Client: My target is an archaeal single-stranded DNA-binding protein: MKKNKQEYETNETLVVVEERVGNTPEKKFRAGAVSATVWANRGQNQQGEPTEYKTISLERNYTDKEGKWQSTNSFRVNDLPKAKLVLEKAYEFLVLSA

The starting design is a 68-residue minibinder: SDAEIEAVLDAFNRVIQAIFDLLNEFEDDVAAGEESGKGLSRAEAIRRFKQLIRRLDELMAMLEELMQ

Predicted starting complex, target first:
Amino acid sequence: MKKNKQEYETNETLVVVEERVGNTPEKKFRAGAVSATVWANRGQNQQGEPTEYKTISLERNYTDKEGKWQSTNSFRVNDLPKAKLVLEKAYEFLVLSA
Amino acid sequence: SDAEIEAVLDAFNRVIQAIFDLLNEFEDDVAAGEESGKGLSRAEAIRRFKQLIRRLDELMAMLEELMQ
């Protein structure tokens, strides 16, 4: 009669679908284990002349079982306020400095 | 419910992607060598970014309520 309440996964994580990693880190903003990095990249304009453009990546750092620092694009729900904060700072930095 | 939580997480991710798309639009204008008021202006980029940040705040509040 009553359906067995299915144990739902408590894996409430945000997986960042797109992360762009650049060539040269320019600025990093951290909130605990979460960081946003502004990268400086090389490109070309419509005339084929060299240009520079910026990208932002977002990551979470953690210590693996061997004590080594690792990074991931998977964020837990409790990390989301920190992810918002560092993304906000990195974006404002990039836009204000353009 | 689990379905509501998943939907809010999906919405959060879509806002994050919209922020990345906004950044790419702004940087494309800079890379094209635009020198004045054409394309996405700095002020417009900041305004749209703040709207997206407000949306993230709303989604986080919804998550907190759903997870209690």

How does it sit?

Consultant: All structures and binding changes here are computed predictions, not laboratory measurements. The binder lays two helices against the target. On the first, L9, F12, N13 and F20 meet the target's E12 to V16 stretch, while I16, I19, L22, L23 and F26 follow a target helix through L87, Y91, L94 and V95. On the second, F49, I53, L56 and M60 cover target residues from L80 to Y91. Binder D57 forms a salt bridge with target K84, and binder R42 hydrogen-bonds to the backbone of target V95.

Client: In round one, is predicted binding worse or better with F12H and A32I?

Consultant: Worse. Both lie on the first helix, where F12 rests against target L14 and L80 and A32 only grazes target Q46. Histidine brings polarity to a greasy spot, and isoleucine adds bulk at the edge. The variant has no reliable placement, and either substitution could be responsible.

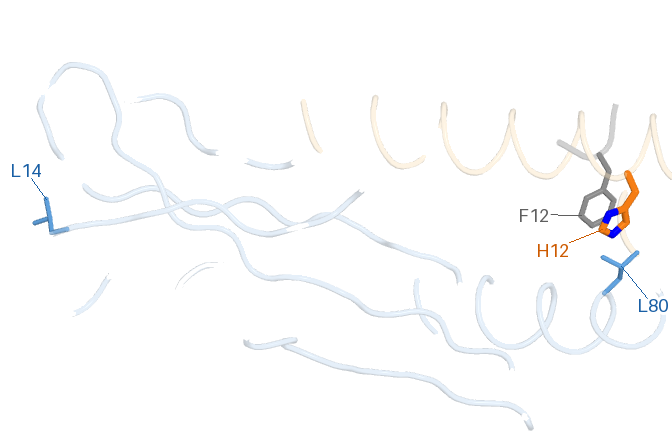
F12H beside target L14 and L80, with the old side chain gray, the new one orange and target residues blue. Each close-up shows one of several predicted models, with close polar atoms joined by dashes; only those that persist from model to model count as bonds in the text.

Client: Does F49W improve predicted binding over the starting design?

Consultant: No, it declines. F49, on the second helix, lies against target E88 and Y91. The tryptophan version cannot be placed with confidence, but its larger double ring may not fit the space that phenylalanine fills.

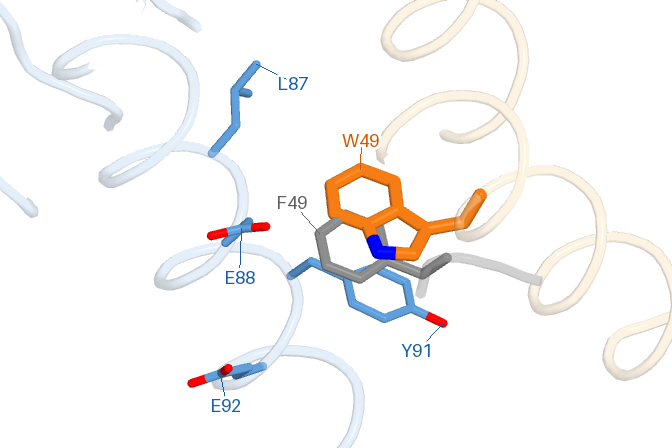
F49W with target L87, E88, Y91 and E92.

Client: Would you class R42N as affinity-enhancing, affinity-reducing or neutral?

Consultant: Affinity-reducing, by prediction. R42, on the second helix, touches target V95 and hydrogen-bonds to its backbone. Asparagine can also donate hydrogen bonds but is probably too short to reach. The variant's position is too uncertain to confirm that.

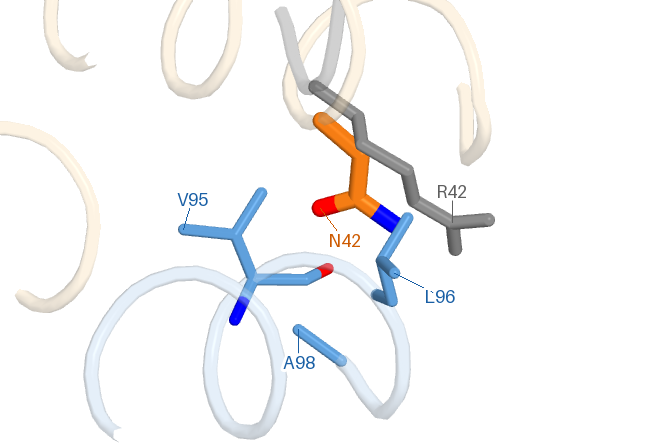
R42N laid onto the earlier design's pose, with target V95, L96 and A98.

Client: Does I53Y build on or undermine what the design does well?

Consultant: It undermines predicted binding. I53, on the second helix, sits against target K84 and E88, whose side chains offer nonpolar stems beneath their charged tips. A tyrosine ring may crowd that spot, though no dependable arrangement emerges to show it.

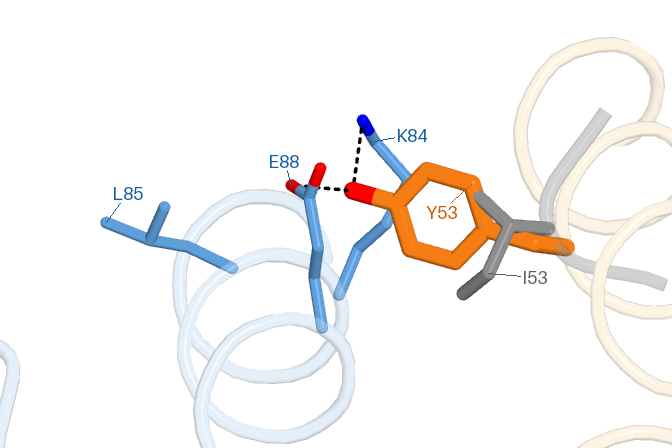
I53Y with target K84, L85 and E88.

Client: Is binding worse or better with N13Q?

Consultant: Neither; the prediction is about the same. N13, on the first helix, touches target L14. The longer glutamine reaches target V15 and V16 and hydrogen-bonds to the V16 backbone. Binder L9 and F12 gain contacts nearby, but I19, F26 and E27 lose theirs with target L87, A98 and L94, respectively. Gains and losses may cancel, and the starting design stays.

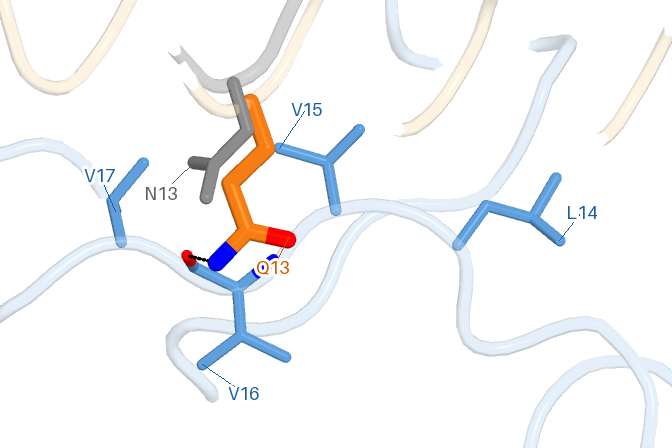
N13Q with target L14, V15, V16 and V17.

Client: Does the version with F26Y and D28R have improved binding?

Consultant: Yes, predicted binding improves. On the first helix, F26 touches target L94, V95 and A98, whereas Y26 keeps only V95. Position 28 has no lasting contact as either residue. Elsewhere, binder N24 gains a hydrogen bond to the backbone of target I56, binder A31 meets target Y53, and binder I46 meets target Y91. The added hydroxyl or the reversed charge may help the binder settle differently, but neither can take the credit alone. Both carry forward in the best design so far.

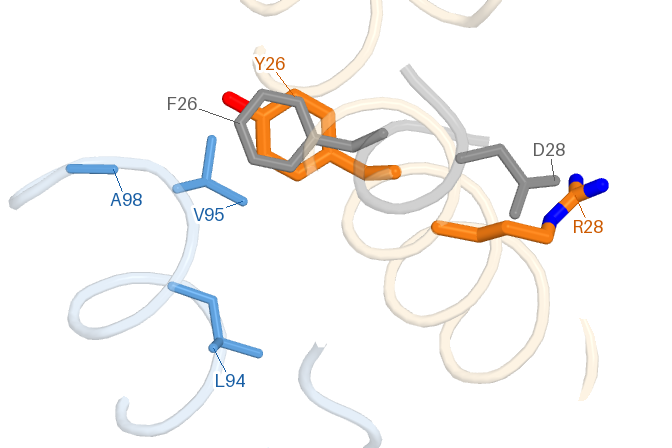
F26Y and D28R, with target L94, V95 and A98.

Client: How would you classify the effect of R42V on that design's affinity?

Consultant: Strongly affinity-reducing in the prediction. R42 now hydrogen-bonds to the backbones of both target V95 and L96. These lie at the end of a helix, where free carbonyl oxygens typically welcome a positive donor. Valine's side chain offers neither charge nor hydrogen bonds, which may be why the variant finds no clear seat.

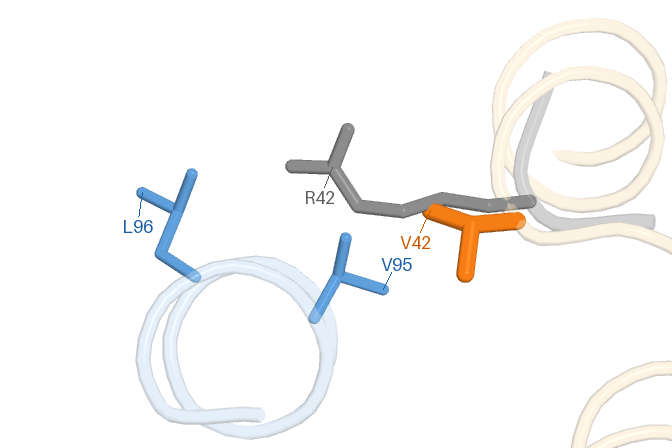
R42V with target V95 and L96.

Client: Does R42N, in this new background, build on or undermine the best design so far?

Consultant: It severely undermines predicted binding. Arginine's bonds to target V95 and L96 give way to a complex too uncertain to interpret. Taken with valine, this suggests that polarity alone is insufficient and that the site needs arginine's reach, its charge or both.

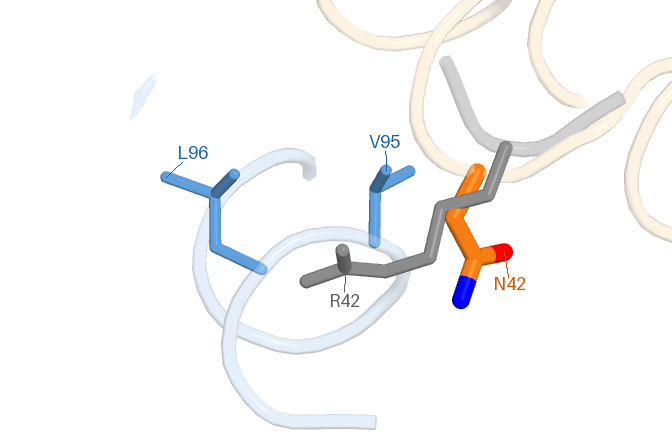
R42N overlaid on the earlier design's pose, with target V95 and L96.

Client: Is binding worse or better with I53L and D57A together?

Consultant: Far worse, as modelled. On the second helix, I53 leans on target K84 and E88, and D57 pairs with that same lysine. Alanine cannot form the salt bridge, and leucine reshapes the neighbouring packing. Losing the charge is a plausible cause, but the variant lacks a trustworthy placement and the two effects cannot be separated.

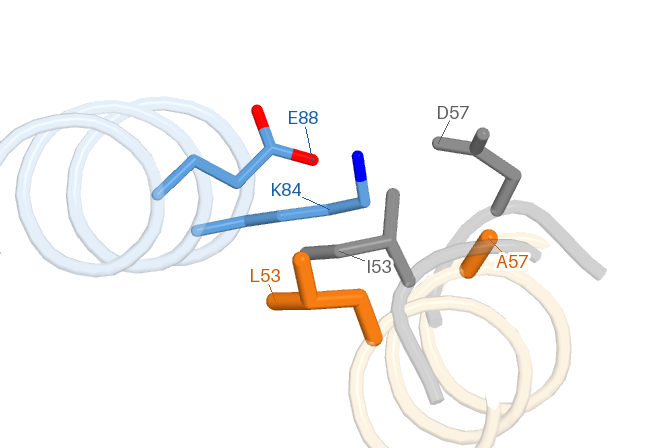
I53L and D57A with target K84 and E88.

Client: Does L56Q improve on the best design so far?

Consultant: No, predicted binding is on a par. Leucine and glutamine both rest against target K84 from the second helix, so this position seems to tolerate a polar tip. Binder N13 also gains a hydrogen bond to the backbone of target F75, with no evident benefit. L56 stays.

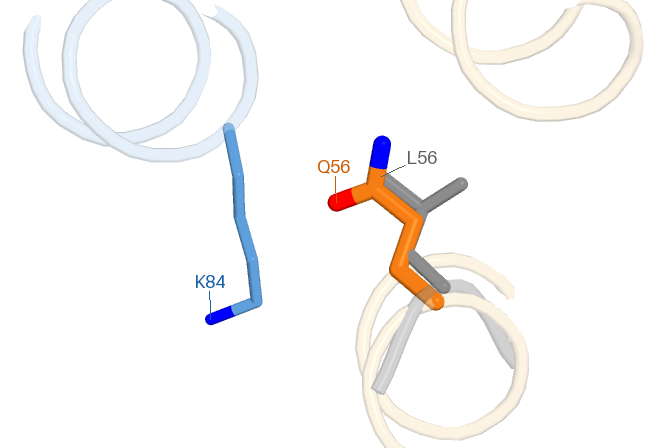
L56Q with target K84.

Client: Is the pair A31W and L63W affinity-enhancing, affinity-reducing or neutral?

Consultant: It is predicted to be affinity-reducing. A31, on the first helix, touches target Y53, while L63, on the second, touches target V77 at the other end of the interface. Tryptophan could overfill either site, but without a credible bound structure I cannot say which.

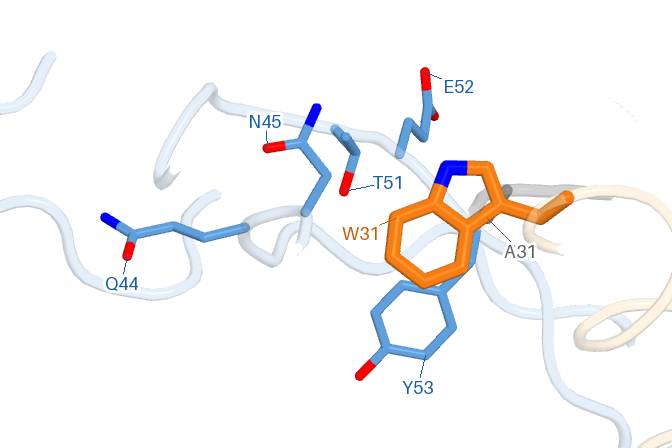
A31W with target Q44, N45, T51, E52 and Y53.

Client: Does D57E add to or undermine what the design already does?

Consultant: It undermines the expected binding. Glutamate keeps the charge that D57 presents to target K84, yet the variant has no well-defined position. Its extra carbon may spoil the salt bridge's geometry, which would mean that length matters along with charge.

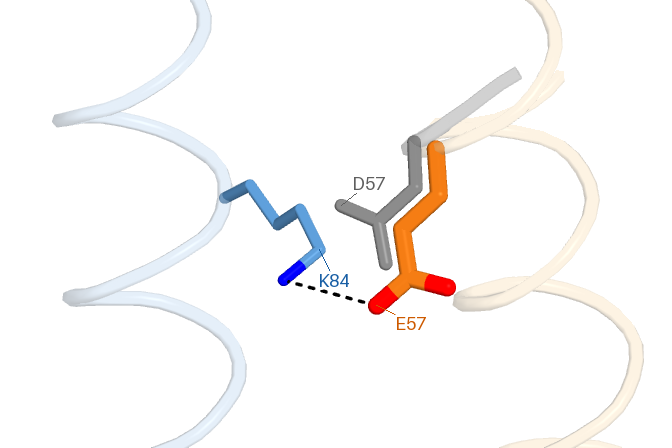
D57E with target K84.

Client: In the next round, is binding worse or better with F20I?

Consultant: Far better, according to the prediction. In the best design so far, F20 on the first helix lies against target I56 and S57. Isoleucine instead meets L58, on a target strand. A compact, branched side chain probably nests against that leucine better than a flat ring fits beside it, although this modest contact change does not fully explain so large a gain. F20I carries forward.

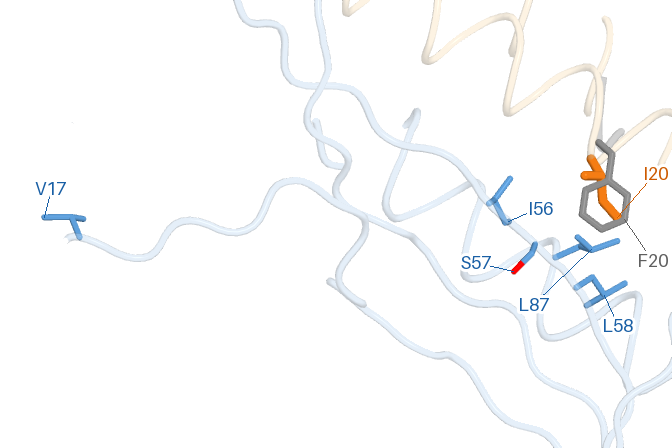
F20I with target V17, I56, S57, L58 and L87.

Client: Does L23A improve binding over that design?

Consultant: No, predicted binding declines sharply. From the first helix, L23 spans target I56 on a strand and Y91 and L94 on a helix. Alanine reaches only Y91. Binder I20 also loses target L58, and binder I46 loses target Y91. New contacts appear, including binder I16 with target L58 and hydrogen bonds to target K54 and Y91, but they apparently cannot make up for a gap in the hydrophobic centre.

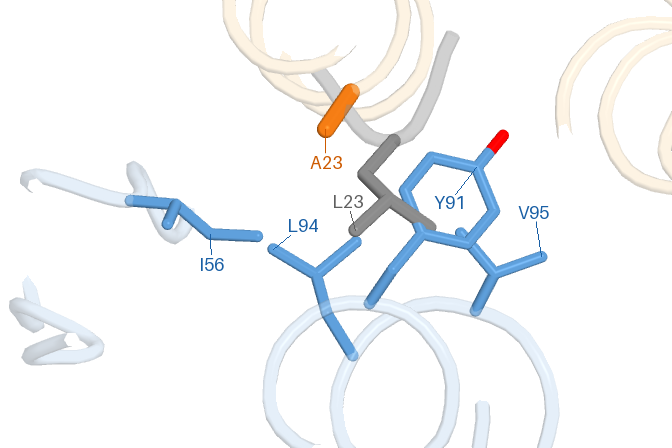
L23A with target I56, Y91, L94 and V95.

Client: How would you classify I19M combined with R42F?

Consultant: Strongly affinity-reducing, as computed. On the first helix, methionine keeps isoleucine's contact with target L87. F42 touches target V95 but cannot make arginine's backbone hydrogen bonds to V95 and L96. Binder Y26 and I46 also let go of that end of the target helix, although I20 gains target L87. The other position 42 results make R42F the likelier cause, but I19M may contribute.

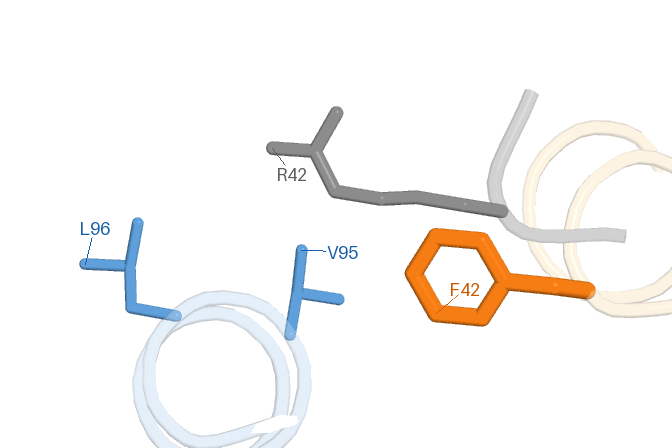
R42F with target V95 and L96.

Client: Do F12L and E27D build on or undermine the best design so far?

Consultant: They undermine its predicted binding. On the first helix, F12 rests on target L80, which leucine only brushes. E27 touches target K54 and L94; the shorter aspartate keeps K54 and bonds to its backbone but gives up L94. Binder L9 also loses target V77 and L80, and binder I16 loses target L87. The helix seems less snug, through either substitution or both.

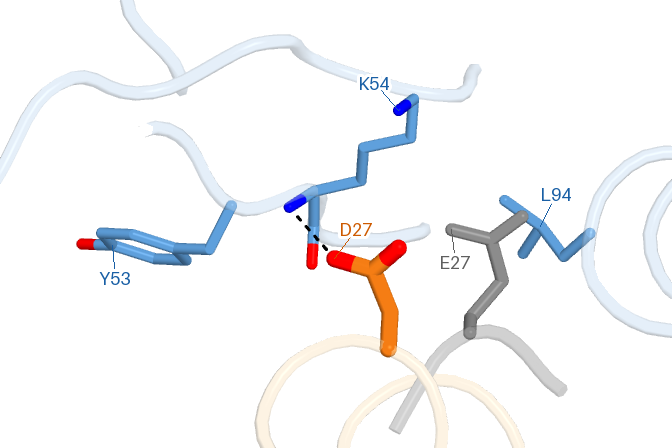
E27D with target Y53, K54 and L94.

Client: Is binding worse or better with F12A?

Consultant: Better, in the prediction. Alanine still contacts target L80, as phenylalanine does. Binder L9 gains target R76 and binder N13 gains target F75, while binder L23 loses target L94 and binder I53 loses target E88. Removing the ring may let this end of the helix approach the target loop, in a way that the bulkier histidine and leucine might not. F12A is kept.

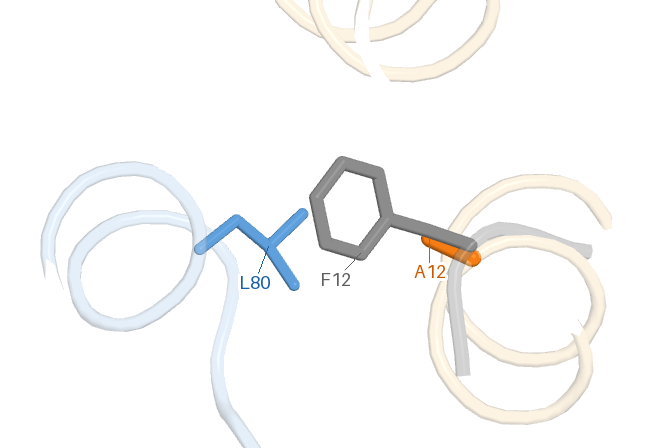
F12A with target L80.

Client: Which design ranks highest overall?

Consultant: The one carrying F12A, F20I, F26Y and D28R. It is predicted to bind far better than the start, with a confidently modelled interface. Its sequence is: SDAEIEAVLDAANRVIQAIIDLLNEYERDVAAGEESGKGLSRAEAIRRFKQLIRRLDELMAMLEELMQ

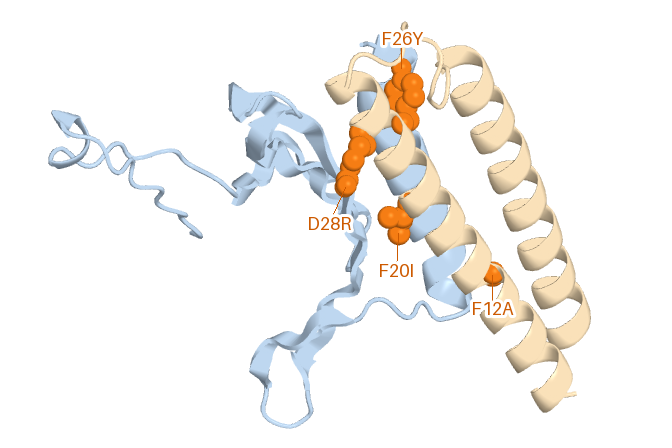
The whole final complex, with the target pale blue, the binder pale orange and side chains that differ from the start as orange spheres.

Client: So what does this target want from a binder?

Consultant: The predictions favor a closely fitted hydrophobic face with polar anchors around it. At the centre, they favor binder isoleucine at 20 against target L58, leucine at 23 between target I56 and Y91, phenylalanine at 49 against target E88 and Y91, and isoleucine at 53 beside target K84. At binder position 12, facing target L80, a small alanine does better than phenylalanine.

For anchors, they favor binder arginine at 42, reaching the backbone of target V95 and L96, and aspartate at 57, paired with target K84. Binder N13 and N24 add hydrogen bonds to the backbones of target F75 and I56. Binder Y26 and R28 are supported only as a pair, and positions 13 and 56 each tolerate glutamine in the backgrounds tried.

On the binder, the predictions argue against replacing R42, lengthening D57, shrinking L23 to alanine, putting larger aromatics at 49 or 53, or adding tryptophans at 31 and 63 together. They appear to reward the fit of each side chain more than its bulk.